Biochemist: The site on rabbit zinc finger protein 717 poses a mixed chemical problem: greasy side chains to cover, interspersed with glutamates that are costly to bury without a polar partner. How does a helical minibinder of 82 residues handle both?

The target sequence is: MAFEDLAVYFTWEEWQNMNKAQKILYRDEMLETYSSLLFLGHCITKPDLIFKLEQGAEPWMVSEFLNQNLPVKPYECNNCGKAFSYKSQLIIHQRIHTGEKP

The starting binder is: QIRSIITRALKKMAEIAQYAKYLIKKSSSSSSSSLSIRLEMKFLLLEVRKEAIKEMKKKGISKSDIFKAKIMLSKKAAKLLQ

Computed backbone of the complex, before any changes:
Amino acid sequence: MAFEDLAVYFTWEEWQNMNKAQKILYRDEMLETYSSLLFLGHCITKPDLIFKLEQGAEPWMVSEFLNQNLPVKPYECNNCGKAFSYKSQLIIHQRIHTGEKP
Amino acid sequence: QIRSIITRALKKMAEIAQYAKYLIKKSSSSSSSSLSIRLEMKFLLLEVRKEAIKEMKKKGISKSDIFKAKIMLSKKAAKLLQ
């Protein structure tokens, strides 16, 4: 049972027409699906889609990567000051702070 | 009890996909309308799965059984989108 059989994929055109809430819902559902596969021991290798979503890369962001107008690391963690190239990297990173004591 | 939740979700998914494909076929005048309908179909299928999982959690169904159900619903959704 491979993750790719369970995932929902969007074309570049579809992704461009998604609002922020739709993109967040999609990412959360795909990450949860991968986490569930790991919990049951069904997945050994991290899928490329999951790798992209964890880094904040969109599954089809090739054109945005080819466009070098974006800042290198615009997303900075307010807790520890680490900077990330993608917002979702910051969001995932910030999860390490939810269980930490001051 | 988990079986009835899964059956209702599968039926909803099939109905959503059937209606969306019908609307796409009727919408011959604009590729942007077809794109909007396909996008909405994908999110409606994800929402059906999400609500089914939420109902299973409310009923105290085990994490293992919920995961198995999620796999079944995800396979259905992926197949409907092909």
């Amino acid at each position: 049972m491979a993750f790719e059989d369970l995932a929902v994929y969007f074309t570049w055109e579809e992704w461009q027409n998604m609002n922020k809430a739709q993109k967040i819902l999609y990412r959360d559902e795909m990450l949860e699906t991968y986490s569930s596969l790991l919990f049951l021991g069904h997945c050994i290798t991290k899928p490329d889609l999951i790798f992209k979503l964890e880094q904040g890369a969109e599954p089809w962001m090739v054109s945005e990567f080819l466009n070098q107008n974006l800042p290198v690391k615009p997303y900075e963690c307010n807790n520890c000051g680490k900077a990330f190239s993608y917002k979702s990297q910051l969001i995932i990173h910030q999860r390490i702070h939810t269980g930490e004591k001051p | 009890q988990i079986r009835s939740i899964i059956t209702r979700a599968l039926k909803k998914m099939a109905e959503i996909a059937q209606y969306a494909k019908y609307l796409i076929k009727k919408s011959s005048s604009s590729s942007s309308s077809s794109l909007s309908i396909r996008l909405e179909m994908k999110f409606l299928l994800l929402e059906v799965r999400k609500e089914a999982i939420k109902e299973m959690k409310k009923k105290g169904i085990s994490k293992s059984d919920i995961f198995k159900a999620k796999i079944m619903l995800s396979k259905k959704a992926a197949k409907l989108l092909q």

Structural biologist: The structures and binding changes we discuss are all computed, not measured. Initially, binder helix 2 lies across target Val8, Phe10, Glu14, Leu25 and Glu29, while helix 3 covers target Met1, Leu6 and the stretch from Glu32 to Leu40. Each mutant is built on, and compared with, the current lead, the best design so far.

Biochemist: Does Lys50→Arg make the binder better or worse?

Structural biologist: Neither; it is predicted to stay comparable, and we keep the starting design. Lys50, on helix 2, only grazes target Leu25 and Glu29. Arginine preserves the charge, but the mutant's pose is too uncertain to say what it touches.

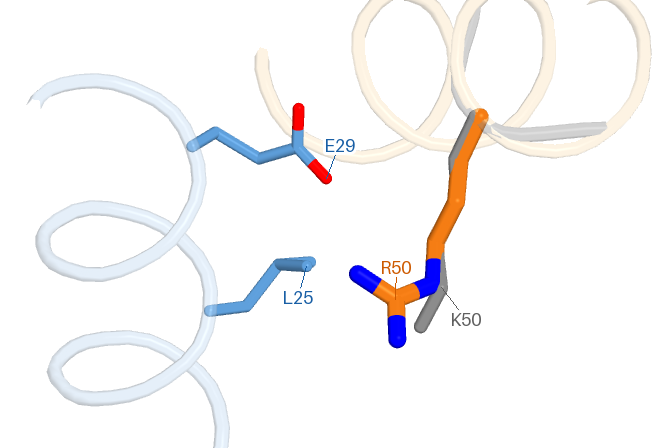
Lys50→Arg near target Leu25 and Glu29, with the mutant laid onto the earlier pose, the old side chain gray, the new one orange and target residues blue. These views use one predicted model apiece and draw its polar contacts as dashes; only those that persist from model to model count as bonds in the text.

Biochemist: What does Glu47→Pro do to affinity?

Structural biologist: It reduces predicted affinity. Glu47 only brushes target Leu25, and the mutant cannot be placed reliably. Proline lacks the backbone NH that a helix needs, so it may distort helix 2.

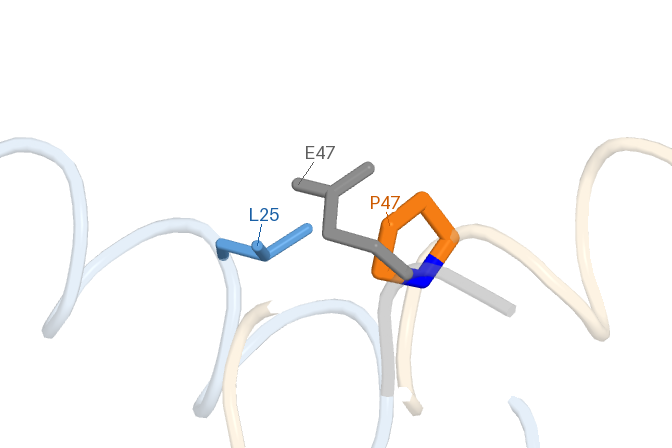
Lys50's neighbour on helix 2, mutated as Glu47→Pro, beside target Leu25.

Biochemist: Is the Lys57→Tyr/Lys75→Asn mutant worse than the current lead?

Structural biologist: No, it is modelled as equivalent and is not carried forward. Lys57, on helix 2, scarcely reaches target Glu32, and tyrosine finds no stable partner. On helix 3, Asn75 keeps the lysine's contact with target Leu6 but loses Met1. Neither lysine appears essential.

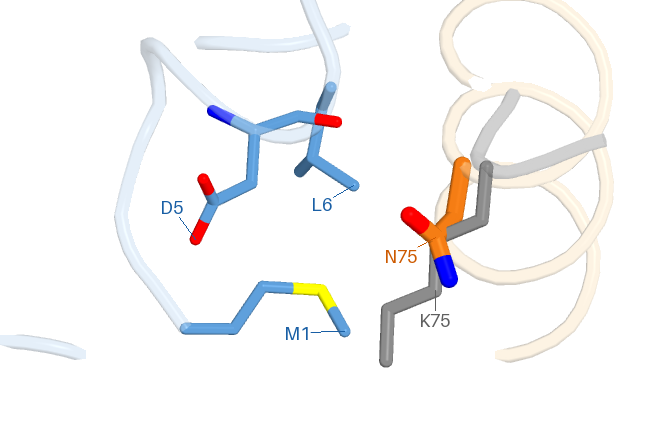
Lys75→Asn with target Met1, Asp5 and Leu6.

Biochemist: Suppose Phe43→Thr/Lys75→Ile were present. Would binding be poorer?

Structural biologist: Yes, the prediction is poorer, with no trustworthy pose. Phe43, on helix 2, lies against target Phe10, Met18, Gln22 and Leu25, a largely nonpolar patch that small, polar threonine would probably cover badly. But Lys75, against target Met1 and Leu6, changes too, so the blame cannot be assigned.

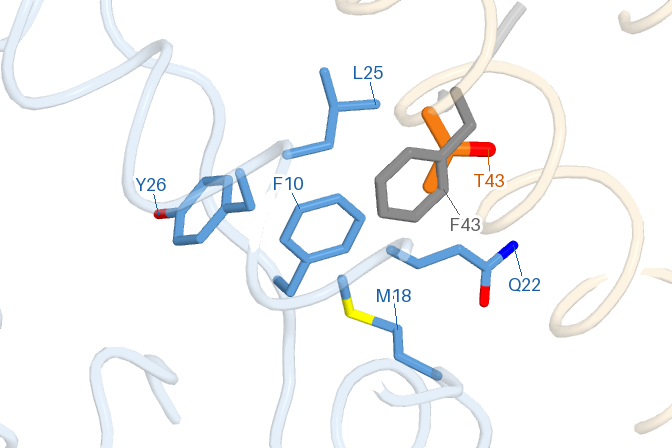
Phe43→Thr with target Phe10, Met18, Gln22, Leu25 and Tyr26.

Biochemist: If I leave out Phe67→His/Ile71→Leu, do I miss a better binder?

Structural biologist: Yes, it is predicted to bind better and becomes the current lead. Both positions are on helix 3. Phe67 rests on target Ser36, Leu37 and Leu40; histidine touches Ser36, Phe39 and Leu40 and adds a hydrogen bond to Ser36. Ile71 contacts target Met1 and Leu6, whereas leucine reaches Met1, Ser36, Leu37 and Leu40. Binder Lys68 also gains target Leu40, while Lys75 loses Met1. The pair plausibly gives the serine a polar partner while keeping the leucines covered, though neither mutation can take sole credit.

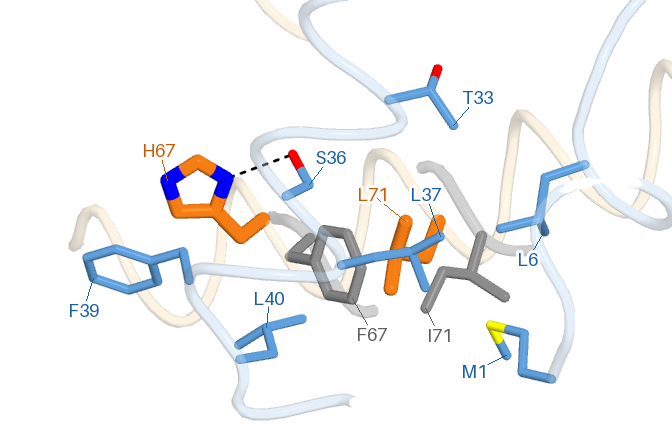
Phe67→His/Ile71→Leu with target Met1, Leu6, Thr33, Ser36, Leu37, Phe39 and Leu40.

Biochemist: How would you assess Leu35→Phe/Leu71→Tyr?

Structural biologist: As a worse binder in the prediction. On helix 2, Phe35 keeps the leucine's contacts with target Glu13 and Glu14 and adds Asn17. Tyr71 holds target Leu37 and Leu40 but trades Met1 and Ser36 for Leu6. Binder Arg49 and Ser64 gain contacts, yet Leu39 loses target Asn17 and Met18, and Phe43 loses target Leu25. The bulkier rings may shift the binder out of its fit.

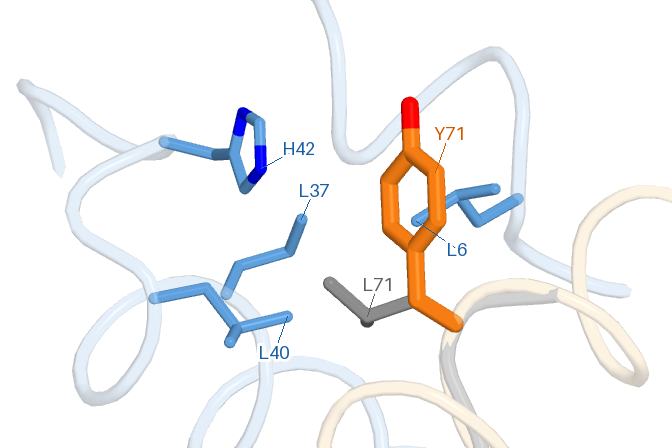
Leu71→Tyr with target Leu6, Leu37, Leu40 and His42, the old binder laid onto the new pose.

Biochemist: And the effect of Leu46→His on affinity?

Structural biologist: Computed affinity falls. Leu46, on helix 2, sits against target Val8, Tyr26 and Glu29. Histidine hydrogen-bonds to Glu29 and touches Leu25, but gives up Val8 and Tyr26. The new bond apparently cannot repay the lost hydrophobic packing.

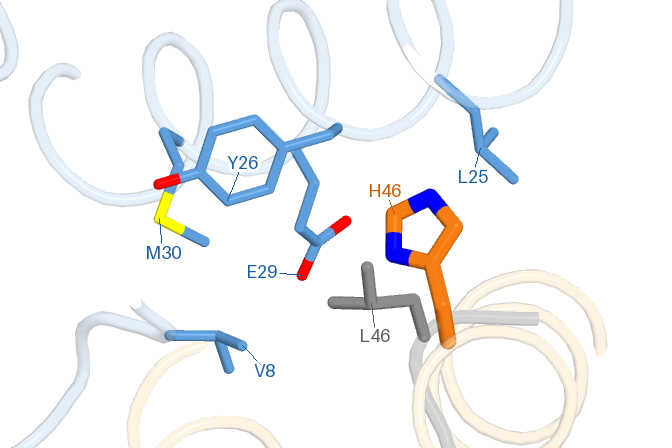
Leu46→His with target Val8, Leu25, Tyr26, Glu29 and Met30.

Biochemist: Does the Phe43→Leu mutant bind worse than the current lead?

Structural biologist: No, it is predicted to bind better, and we carry it forward. Leucine keeps target Phe10 and Gln22 while releasing Met18 and Leu25. Meanwhile, binder Leu46 gains target Phe10 and Leu25, and Lys63 reaches target Phe39. I infer that a smaller side chain that is still hydrophobic lets its neighbours settle closer.

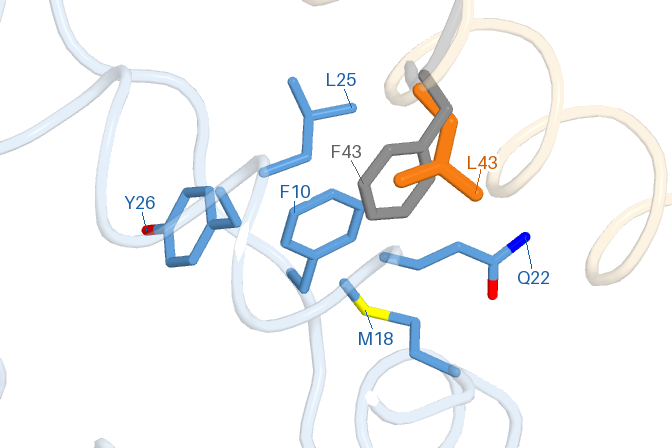
Phe43→Leu with target Phe10, Met18, Gln22, Leu25 and Tyr26.

Biochemist: With Leu46→Ala/Arg49→His in place, would binding suffer?

Structural biologist: Yes, it is expected to be far poorer. Leu46 spans target Val8, Phe10, Leu25, Tyr26 and Glu29; alanine retains only Leu25. A turn along helix 2, His49 merely grazes target Glu29, where arginine makes a salt bridge. Binder Leu43 also loses target Phe10. Given the Leu46→His result, I suspect the hollow left at 46, although this pair does not separate the causes.

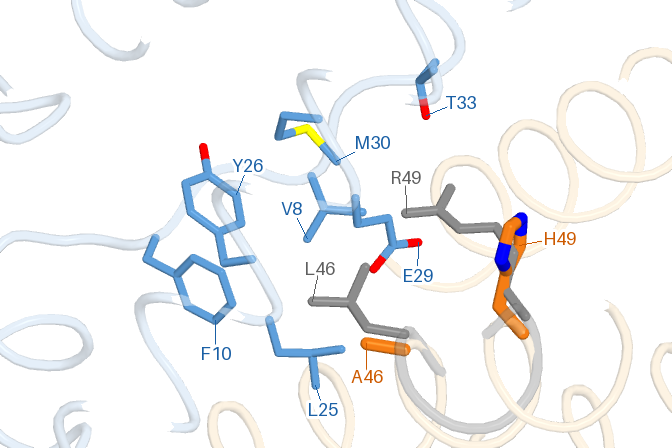
Leu46→Ala/Arg49→His with target Val8, Phe10, Leu25, Tyr26, Glu29, Met30 and Thr33.

Biochemist: Would dropping Lys68→Met/Lys70→Tyr mean missing a better binder?

Structural biologist: No, modelled binding declines. On helix 3, Met68 largely loses the lysine's contact with target Leu40. Tyr70 hydrogen-bonds to target Glu29 and lies against Glu32, Thr33 and Ser36, but forfeits the lysine's salt bridge to Glu32. Removing positive charges near an acidic surface may outweigh the new contacts.

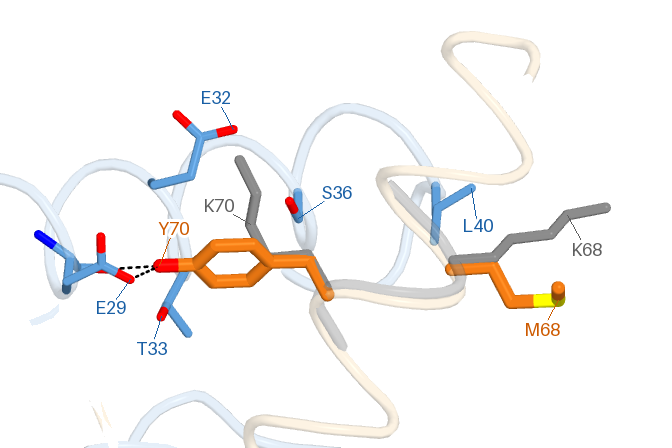
Lys68→Met/Lys70→Tyr with target Glu29, Glu32, Thr33, Ser36 and Leu40.

Biochemist: Is the binder better or worse with Leu39→Ile?

Structural biologist: Better, by prediction, and this is now the current lead. On helix 2, isoleucine keeps target Glu14, Asn17 and Met18 but lets go of Phe10. Binder Arg38 gains a salt bridge to target Glu14, and Arg49 hydrogen-bonds to target Thr33 and the Glu29 backbone. Against that, binder Leu46 loses target Phe10 and Leu25, and Lys42 no longer packs against Glu14. Branching nearer the backbone may reseat the helix in a way that suits the polar contacts.

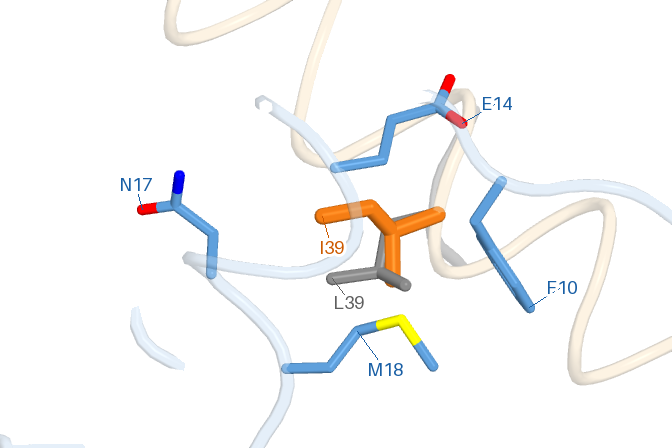
Leu39→Ile with target Phe10, Glu14, Asn17 and Met18, the old binder laid onto the new pose.

Biochemist: Which way does Glu40→Ser/Ser74→Asp move affinity?

Structural biologist: Predicted affinity goes down. Binder Glu40, on helix 2, hardly meets target Gln22, and serine makes no lasting contact. On helix 3, Asp74 keeps the serine's contact with target Leu6 and adds a hydrogen bond to Thr33. The contacts alone do not explain the decline; a carboxylate beside a leucine may be costly to desolvate.

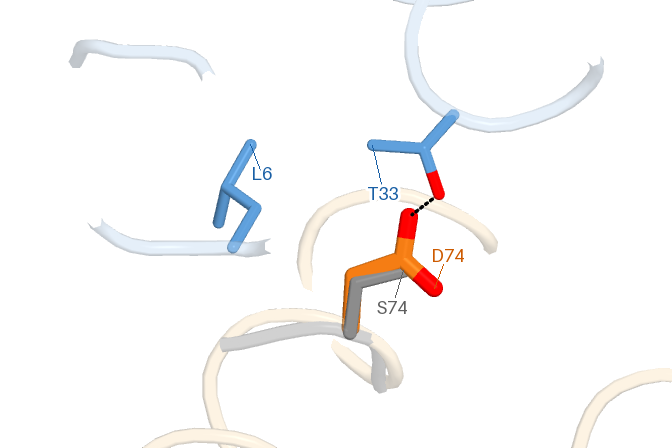
Ser74→Asp with target Leu6 and Thr33.

Biochemist: Is Leu35→Tyr/His67→Leu worse than the current lead?

Structural biologist: Yes, it is computed to be worse. Tyr35 retains target Glu13 and Asn17 but loses Glu14. Leu67 gives up the hydrogen bond to target Ser36 and the contact with Phe39, lying instead against Met1, Leu37, Leu40 and His42. Binder Ile39 and Leu46 gain some packing, but Lys68 loses target Leu40 and Arg49 loses its bond to the Glu29 backbone. This fits a useful role for His67, although the ring at 35 could also be responsible.

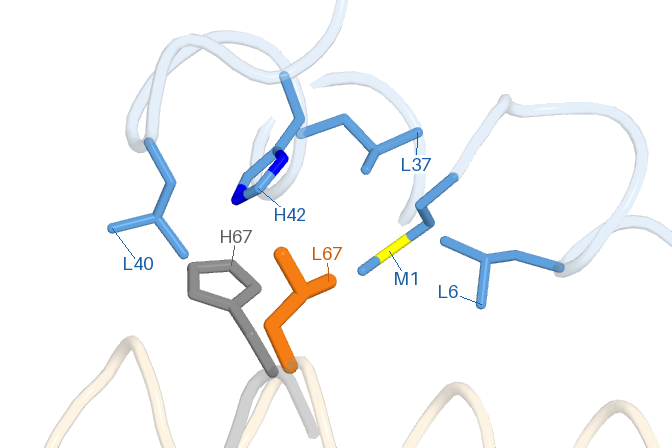
His67→Leu with target Met1, Leu6, Leu37, Leu40 and His42, the old binder laid onto the new pose.

Biochemist: Suppose we have Leu44→Gln/Arg49→Gln. Is that a poorer binder?

Structural biologist: No, the model gives a better one, which becomes the current lead. Position 44, on helix 2, has no consistent target contact either way. Gln49 only skims target Glu29, surrendering the arginine's salt bridge and hydrogen bonds. Binder Lys70 switches its salt bridge from target Glu32 to Glu29 and gains Thr33. Binder Leu46 regains target Leu25, while Ile39 loses Met18 and Lys63 loses Phe39. Perhaps Lys70 serves Glu29 better, but the contacts do not clearly explain the gain or say which mutation earns it.

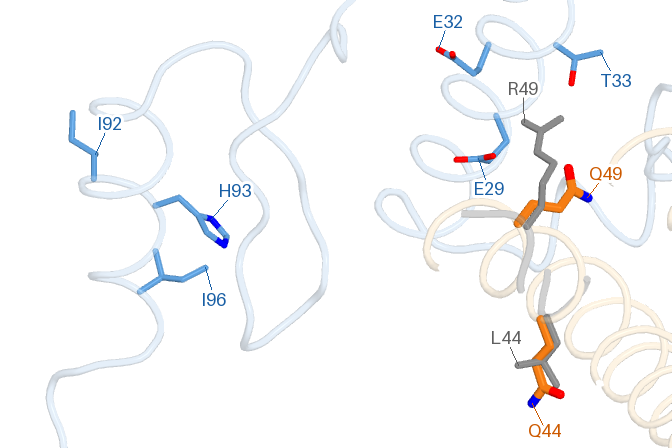
Leu44→Gln/Arg49→Gln with target Glu29, Glu32, Thr33, Ile92, His93 and Ile96.

Biochemist: Do I overlook a better binder by skipping Leu35→Gly/Lys42→Ile?

Structural biologist: No, binding is expected to weaken. Glycine all but abandons the leucine's contacts with target Glu13, Glu14 and Asn17, and may loosen helix 2. Further along it, Ile42 still touches target Val8 and Phe10, but cannot make the lysine's salt bridge to Glu14 or hydrogen bond to the Tyr9 backbone. Binder Arg38 takes over the Tyr9 bond and Ile39 gains target Phe10, apparently without making up the loss.

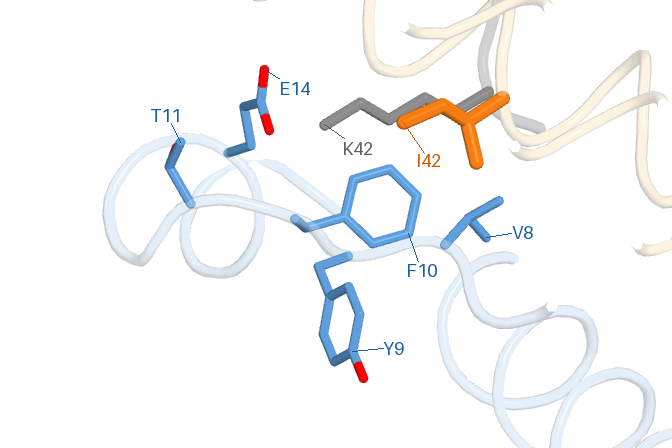
Lys42→Ile with target Val8, Tyr9, Phe10, Thr11 and Glu14.

Biochemist: Does Lys70→Arg give a better or a worse binder?

Structural biologist: Neither; the prediction is comparable, so lysine stays. Both side chains form a salt bridge with target Glu29 and lie against Glu32, Thr33 and Ser36. Binder Gln49 and Lys50 add contacts with Glu29 to no clear benefit. Either long, positive side chain seems to serve.

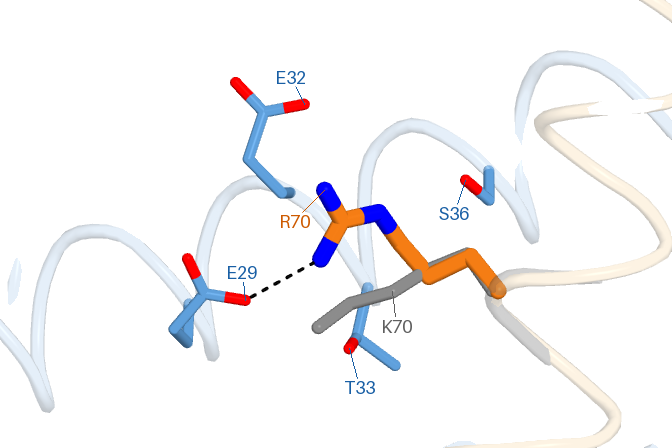
Lys70→Arg with target Glu29, Glu32, Thr33 and Ser36.

Biochemist: Which design comes out best overall?

Structural biologist: The one carrying Leu39→Ile/Phe43→Leu/Leu44→Gln/Arg49→Gln/Phe67→His/Ile71→Leu. It is predicted to bind far better than the start, and its interface is modelled with confidence.

Its sequence is: QIRSIITRALKKMAEIAQYAKYLIKKSSSSSSSSLSIRIEMKLQLLEVQKEAIKEMKKKGISKSDIHKAKLMLSKKAAKLLQ

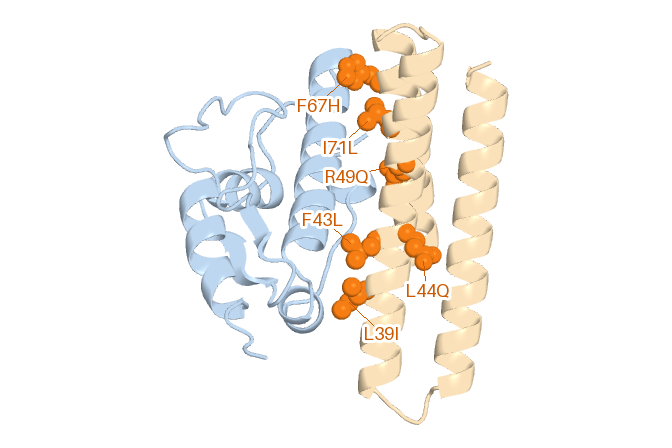
The final complex, with the target pale blue, the binder pale orange and the side chains that differ from the start as orange spheres.

Biochemist: So what does this target want from a binder?

Structural biologist: On helix 2, the predictions favor medium-sized aliphatic side chains: Leu46 against target Val8, Leu25 and Tyr26, Leu43 against Phe10, and Ile39 and Leu35 around Glu14 and Asn17. On helix 3, they favor His67 bonding to target Ser36, together with Leu71 covering Met1, Leu37 and Leu40. They also favor positive partners for the glutamates: Arg38 and Lys42 for target Glu14, and lysine or arginine at 70 for Glu29, with neutral glutamine sufficing at 49.

They argue against proline within helix 2 and against trading the packing at 46 for a hydrogen bond. More tentatively, since these come from paired mutations, avoid small side chains at 43 or 46, aromatics or glycine at 35, tyrosine at 71, aspartate at 74 and loss of the charge at 42 or 70.